Q: The target is a ubiquitin Mut7-C domain-containing protein from Geobacteraceae, possibly just one domain of it.

Target sequence: MIEVTVNLLATFRTDRFKEEQQHVPEGTTVGSMVSAFGICEKEVGMALVNGRHAPMAHPLSHGDVLHLAPWIAGG

Starting nanobody, numbered sequentially: EVQLQASGGGLVQAGGSLRLSCAASGRTSSDSAMAWFRQAPGKEREFVTAINLKYGISSYTDSVKGRFTISRDNAKNTVYLEMNSLKPEDTAVYYCATGPGSYFLAIRSGAGVAYWGQGTQVTVSS

Here is the predicted structure of the unmutated complex.
């Protein structure tokens, strides 16, 4: 098990959380986390791992900080 | 229909360890969440920990982080709660619960619980 800090932004916070540490198996991807939170991958407008854009297939490592946000509309 | 059987409770001294089990039977699904709650005398039932069975992702209430570990054995349709460094404040009836995997986060408030198990008593003496 590894620990990942997850920050949810905007409407992803609704009925979820703002920031939490999650315990996940080694090999867990960004997409796995998204799906486990009940978020459709198509809804994710931004996924950052340690401040850098990461695709859904990106594997997570112990101590990673993941930021997830929905698509940003103008304004 | 799913039936949940919680077991493994008992009396233990402060600083001790216990392992609880929650076995699921009936129409189980690997796309499920399972959670442990506890209720101390005179208090409301509170969330302890949950795990998403499909992805293995778990969440803990702050007061048990670092001391309690939830794990799964999907082949046996069972989750375990390993409780270490037990404190008298952990004394409670522990309940397991299950719901859809998409409710993994919501189950923490009791929302999305489809089935509750019978409780198992944990008593931590000082």
């Amino acid at each position: 098990m590894i620990e990942v800090t997850v920050n949810l932004l905007a409407t992803f916070r609704t009925d979820r959380f703002k920031e939490e540490q999650q315990h996940v198996p080694e090999g867990t991807t960004v997409g796995s986390m998204v799906s486990a939170f009940g978020i459709c991958e198509k809804e994710v407008g931004m996924a950052l791992v340690n401040g850098r854009h990461a695709p859904m297939a990106h594997p997570l490592s112990h101590g990673d900080v993941l930021h997830l946000a929905p698509w940003i509309a103008g304004g | 229909e799913v039936q949940l059987q919680a077991s493994g409770g008992g009396l233990v001294q402060a600083g001790g360890s216990l392992r609880l089990s929650c076995a699921a039977s009936g129409r189980t699904s690997s796309d499920s969440a399972m959670a442990w709650f506890r209720q101390a005398p005179g208090k409301e039932r509170e969330f302890v920990t949950a795990i998403n069975l499909k992805y293995g992702i778990s969440s803990y209430t702050d007061s048990v982080k670092g001391r309690f570990t939830i794990s799964r054995d999907n082949a046996k349709n069972t989750v375990y709660l390993e409780m270490n460094s037990l404190k008298p404040e952990d004394t409670a009836v522990y309940y397991c619960a299950t719901g859809p995997g998409s409710y993994f986060l919501a189950i923490r408030s009791g929302a999305g619980v489809a089935y509750w198990g019978q409780g198992t008593q944990v008593t931590v003496s000082s």

A: All structures and outcomes here are computational predictions, not assay results.

Q: The first candidate carries Y55L and S58T in the nanobody's CDR2. Y55 lies against target helix residues S32, S35 and A36, while S58 hydrogen-bonds to the backbone of target H23. What happens?

A: The pair is predicted to be highly damaging, so the starting design stays. No reliable binding arrangement emerges, leaving it unclear whether losing the ring or adding a branched side chain matters more.

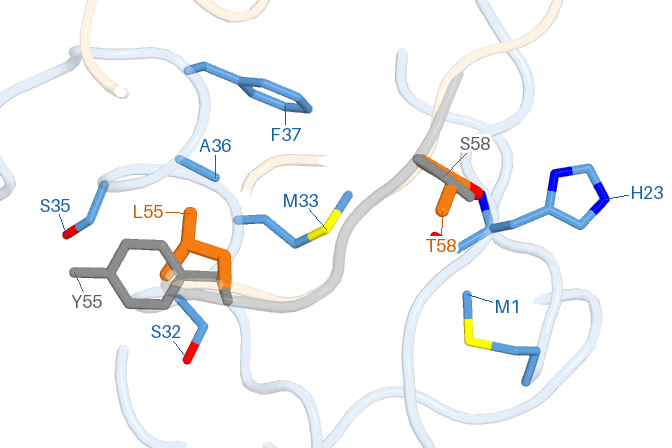
Y55L and S58T overlaid on the starting pose near target H23, S32, S35 and A36, with old side chains gray, new ones orange and target residues blue. The close-ups each come from a single predicted structure, whose polar contacts are dashed; the description keeps to bonds found in a majority of the models.

Q: What about G56S with Y103A? G56 only grazes target M1, H23, V24 and P25, and Y103 in CDR3 has no lasting target contact.

A: This candidate is predicted to bind more tightly and becomes the best design so far. S56 rests against target P25, while A103 stays off the interface. The new contact may help, but so might removing an exposed ring.

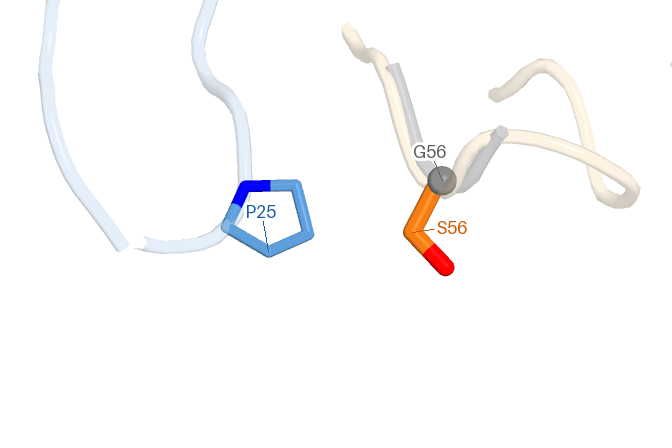
G56S beside target P25.

Q: Building on that, S56G reverts the serine touching target P25, and G110I changes a CDR3 residue with no steady contact. How does that fare?

A: It is predicted to impair binding, so neither mutation is kept. G56 again only brushes the target, and I110 forms no stable contact. The cause could be the lost P25 contact or an indirect effect of isoleucine on CDR3.

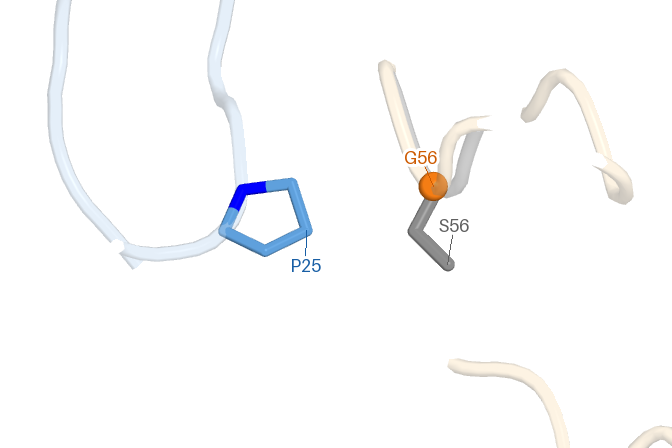
S56G beside target P25.

Q: And S58A, F104Y and G110M together? S58 makes a backbone hydrogen bond with target H23, F104 in CDR3 skims target Q22, A36 and F37, and G110 has no lasting contact.

A: These are predicted to stabilize the complex, and all are carried forward. A58 keeps the backbone bond, which needs no serine hydroxyl. Y104 hydrogen-bonds to target Q22 and sits against F37, while M110 stays off the interface. Tyrosine, offering both a ring and a hydroxyl, is a plausible contributor, though its effect isn't isolated.

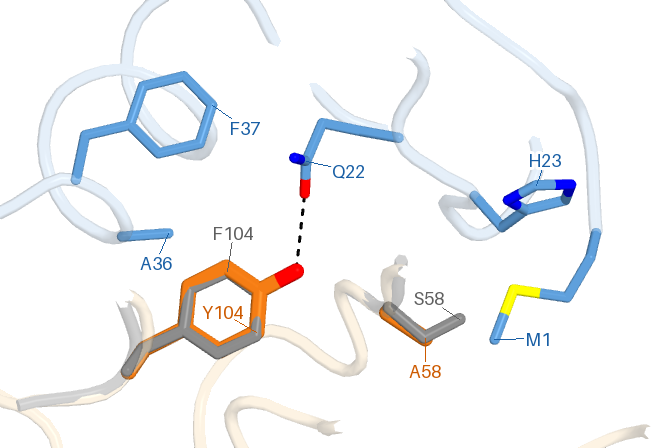
S58A and F104Y with target M1, Q22, H23, A36 and F37.

Q: Next is Y55F with S56G. Y55 covers target S32, S35 and A36, and S56 touches target P25. What is the prediction?

A: The combination is predicted to be advantageous, giving a new best design so far. F55 covers the same helix residues, G56 makes only glancing contact, and the binder's Y104 now also leans on target Q22. The helix patch seems not to need the hydroxyl, and serine at 56 appears dispensable here.

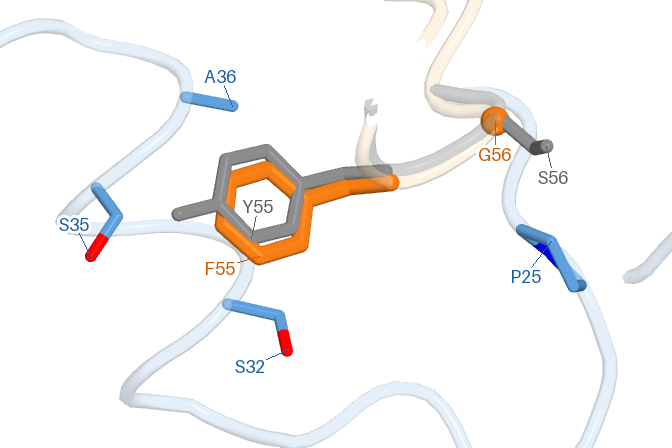
Y55F and S56G with target P25, S32, S35 and A36.

Q: How about I57N, A58E and Y104N? I57 nestles among target Q22, V24, T28 and M33, and A58 bonds to the target's H23 backbone. Y104 hydrogen-bonds to target Q22 and also touches A36 and F37.

A: They are predicted to destabilize the complex severely and are dropped. No dependable pose remains. Asparagine is probably a poor substitute for the nonpolar surface at 57 and 104, and glutamate adds charge beside the backbone pairing, but these effects can't be separated.

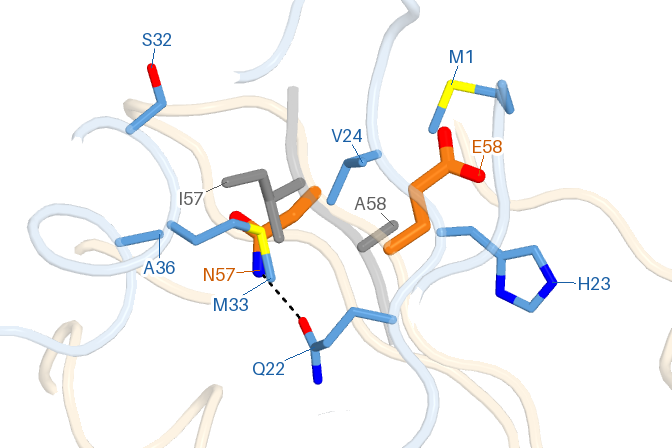
I57N and A58E with target residues including Q22, H23, V24 and M33.

Q: What do F55G and A58T do, given that F55 lies on target S32, S35 and A36 and A58 pairs with target H23?

A: This candidate is predicted to bind far more weakly and is set aside. G55 only grazes target P25 and T28. T58 keeps the backbone pairing, adds a hydrogen bond to the H23 backbone and touches target M1. However, the binder's I57 and Y60 lose contact with target Q22 and H23 respectively, and Y104 loses its bond to Q22. Removing the ring may let the interface shift.

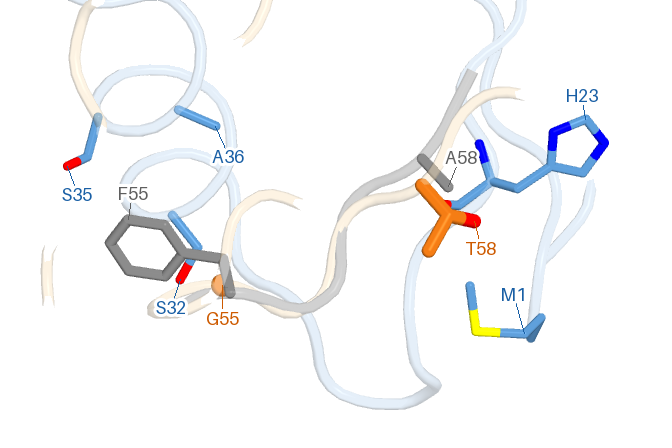
F55G and A58T with target M1, H23, S32, S35 and A36.

Q: Another candidate combines G56P and S59W in CDR2. G56 brushes target M1 and H23 through P25, and S59 brushes target E20, Q21 and Q22. The result?

A: A large loss of binding is predicted, so the best design so far stands. The complex has no trustworthy pose. Proline could distort the CDR2 turn, or tryptophan could crowd the target strand.

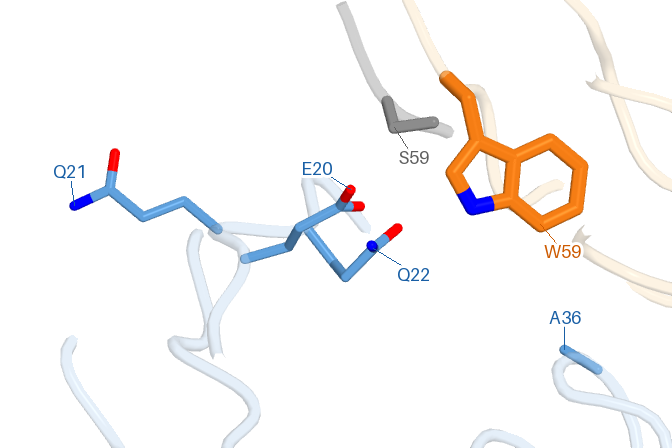
S59W with target E20, Q21, Q22 and A36.

Q: What of I57Y with R108T? I57 sits among target Q22, V24, T28 and M33, and R108 in CDR3 forms a salt bridge with target E20.

A: These are predicted to be very damaging and aren't kept. The nanobody finds no convincing placement. Tyrosine may be too large for the space isoleucine fills, and threonine cannot supply the positive charge that pairs with E20.

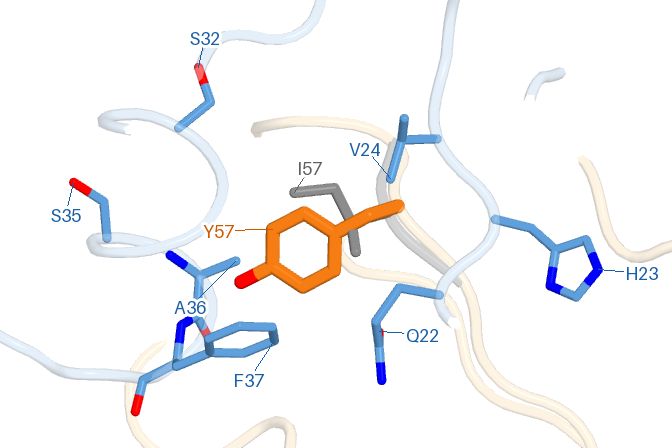
I57Y overlaid on the earlier pose, with target residues including Q22, V24, A36 and F37.

Q: And N52E with I57H? N52 in CDR2 touches target A36, while I57 contacts target Q22, V24, T28 and M33.

A: Binding is predicted to be much weaker, and both are discarded. Without a credible pose the reason is uncertain. Histidine's polar ring may suit V24 and M33 poorly, and glutamate would put a charge beside nonpolar A36.

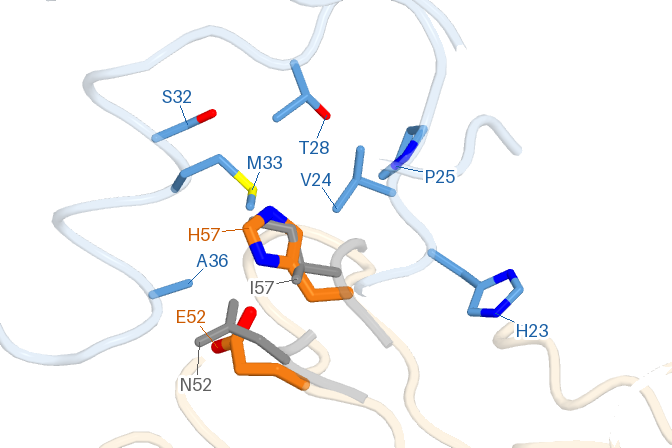
I57H and N52E with target residues including V24, T28, M33 and A36.

Q: Suppose the mutations are S59Q and R108S. S59 lightly touches target E20 through Q22, and R108 pairs with target E20. What follows?

A: They are predicted to impair binding greatly, so neither stays. Q59 merely grazes target Q22, and S108 has no steady contact. The binder's Y104 also stops resting against target Q22 and F37. The salt bridge may help hold CDR3 in place, although Q59 could contribute to the loss.

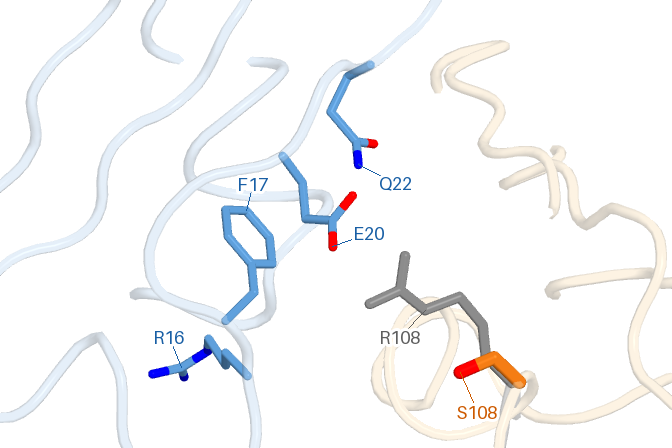
R108S with target R16, F17, E20 and Q22.

Q: How do A58S and Y104W compare? A58 bonds to the target's H23 backbone, and Y104 hydrogen-bonds to target Q22 while touching A36 and F37.

A: The complex is predicted to be strongly destabilized, and the candidate is dropped. S58 retains the backbone bond. W104 still touches F37 but bonds to the target's A36 backbone instead of Q22, and the binder's L105 loses contact with F37. Since earlier designs accommodated serine at 58, the bulkier ring is the likelier cause.

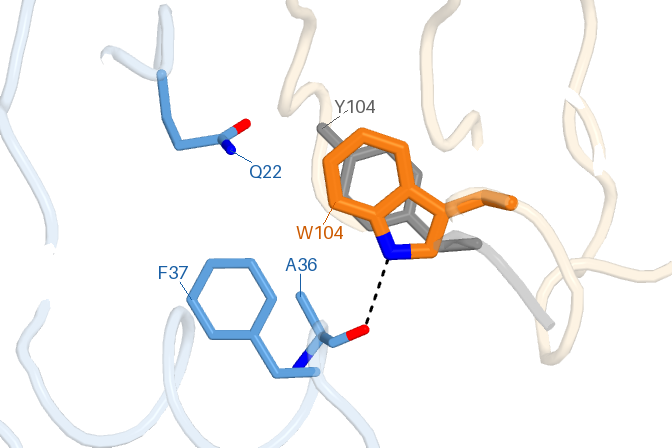
Y104W with target Q22, A36 and F37.

Q: Now consider G56I and L105I. G56 skims the target around P25, and L105 in CDR3 lies against target R16, F17 and F37. What changes?

A: This pair is predicted to bind more weakly and isn't adopted. I56 gains contact with target P25, and I105 keeps leucine's partners, so the contacts don't explain the decline. Isoleucine's branching near the backbone might strain either loop.

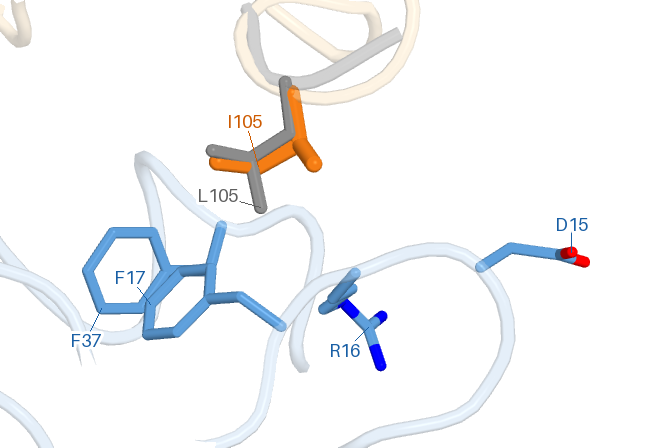
L105I with target D15, R16, F17 and F37.

Q: What about N52D with F55Y, where N52 touches target A36 and F55 covers target S32, S35 and A36?

A: They are predicted to impair binding, leaving the best design so far unchanged. D52 only brushes A36, while Y55 keeps the helix contacts. A charge beside A36 may be unfavorable. The decline also fits a preference for phenylalanine at 55, though neither mutation is isolated.

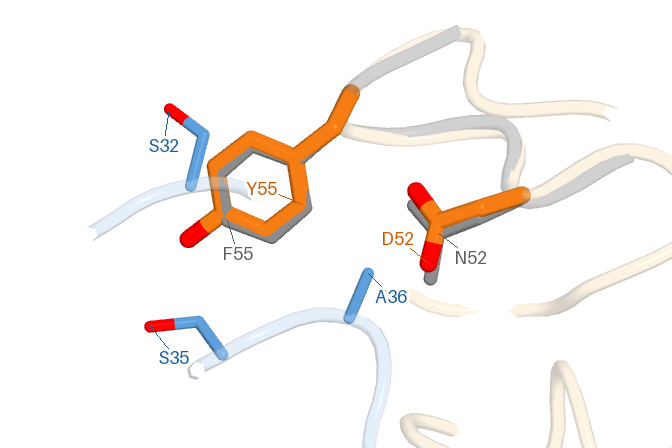
F55Y and N52D with target S32, S35 and A36.

Q: And N52S with I57P? N52 meets target A36, and I57 is tucked among target Q22, V24, T28 and M33.

A: Severe damage to binding is predicted, so neither is retained. No reliable pose is found. Proline would give up much of isoleucine's reach and could bend the backbone beside the pairing with target H23. Serine's share is unknown.

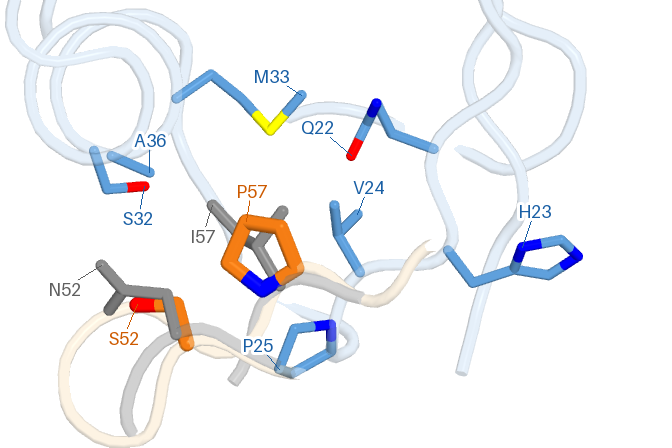
I57P and N52S with target residues including Q22, V24, M33 and A36.

Q: Take F55Y, G101Y and R108L. F55 lies on the target helix, G101 in CDR3 grazes target A36, and R108 forms the salt bridge with target E20. How do they fare?

A: This candidate is predicted to bind far more weakly and is rejected. Its placement is uncertain. Tyrosine at 55 allowed a defined pose in other designs, so the lost charge at 108 or added bulk at 101 more likely explains the size of the drop.

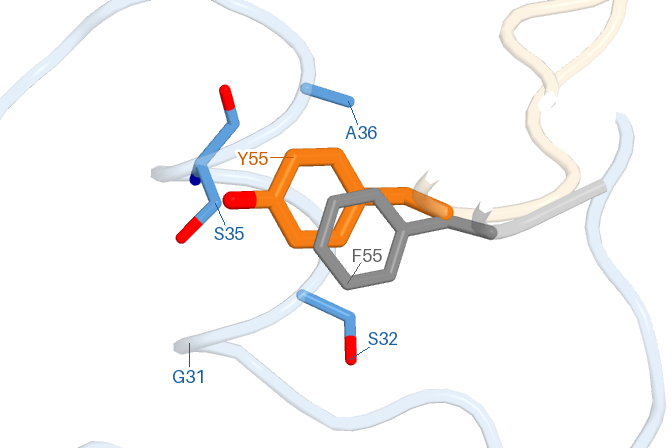
F55Y overlaid on the earlier pose, with target G31, S32, S35 and A36.

Q: What happens with F55L and L105W? F55 contacts target S32, S35 and A36, and L105 contacts target R16, F17 and F37.

A: They are predicted to destabilize the complex greatly and aren't kept. L55 retains the helix contacts. W105 bonds to the target's R16 backbone and touches R16, F17 and E20, but leaves F37. The binder's Y104 no longer rests against target Q22 and F37, and R108 loses its salt bridge. Tryptophan probably displaces its neighbors, though L55 may also cost something.

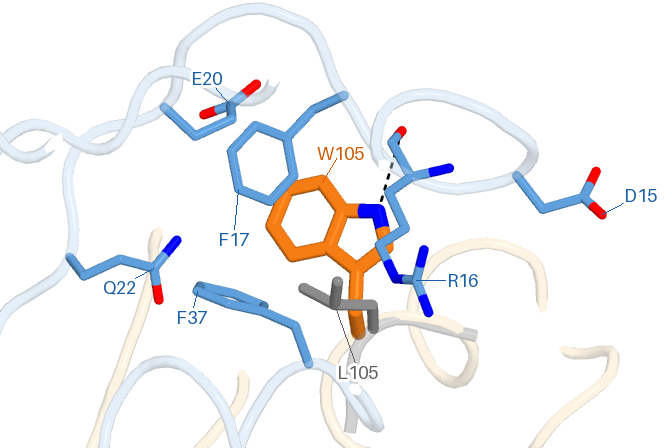
L105W with target residues including R16, F17, E20 and F37.

Q: Which design is best overall?

A: The one carrying Y55F, S58A, Y103A, F104Y and G110M. It is predicted to bind far more tightly than the start, with a confidently modelled interface.

Its sequence: EVQLQASGGGLVQAGGSLRLSCAASGRTSSDSAMAWFRQAPGKEREFVTAINLKFGIASYTDSVKGRFTISRDNAKNTVYLEMNSLKPEDTAVYYCATGPGSAYLAIRSMAGVAYWGQGTQVTVSS

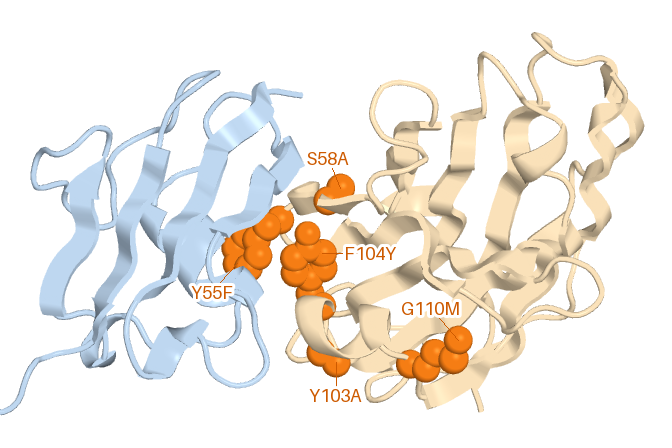
The final complex, with the target pale blue, the binder pale orange and side chains that differ from the start as orange spheres.

Q: What does this target want from a binder?

A: In CDR2, the predictions favor an aromatic ring at 55, apparently phenylalanine, over the target's S32, S35 and A36, and neutral N52 beside A36. They favor isoleucine at 57 against target V24 and M33. A small residue at 58 pairs its backbone with target H23, which framework Y60 also touches.

In CDR3, they favor Y104 linking target Q22 and F37, L105 against target R16, F17 and F37, and positively charged R108 opposite target E20. The binder's A103 and M110 make no steady contact, so their value is unclear.

Because the mutations came in groups, the cautions are inferences. The predictions argue against replacing I57 or R108, acidic residues at 52, proline in CDR2, bulk at 56, 59 or 101, and tryptophan at 104 or 105, where new contacts come at the expense of existing ones.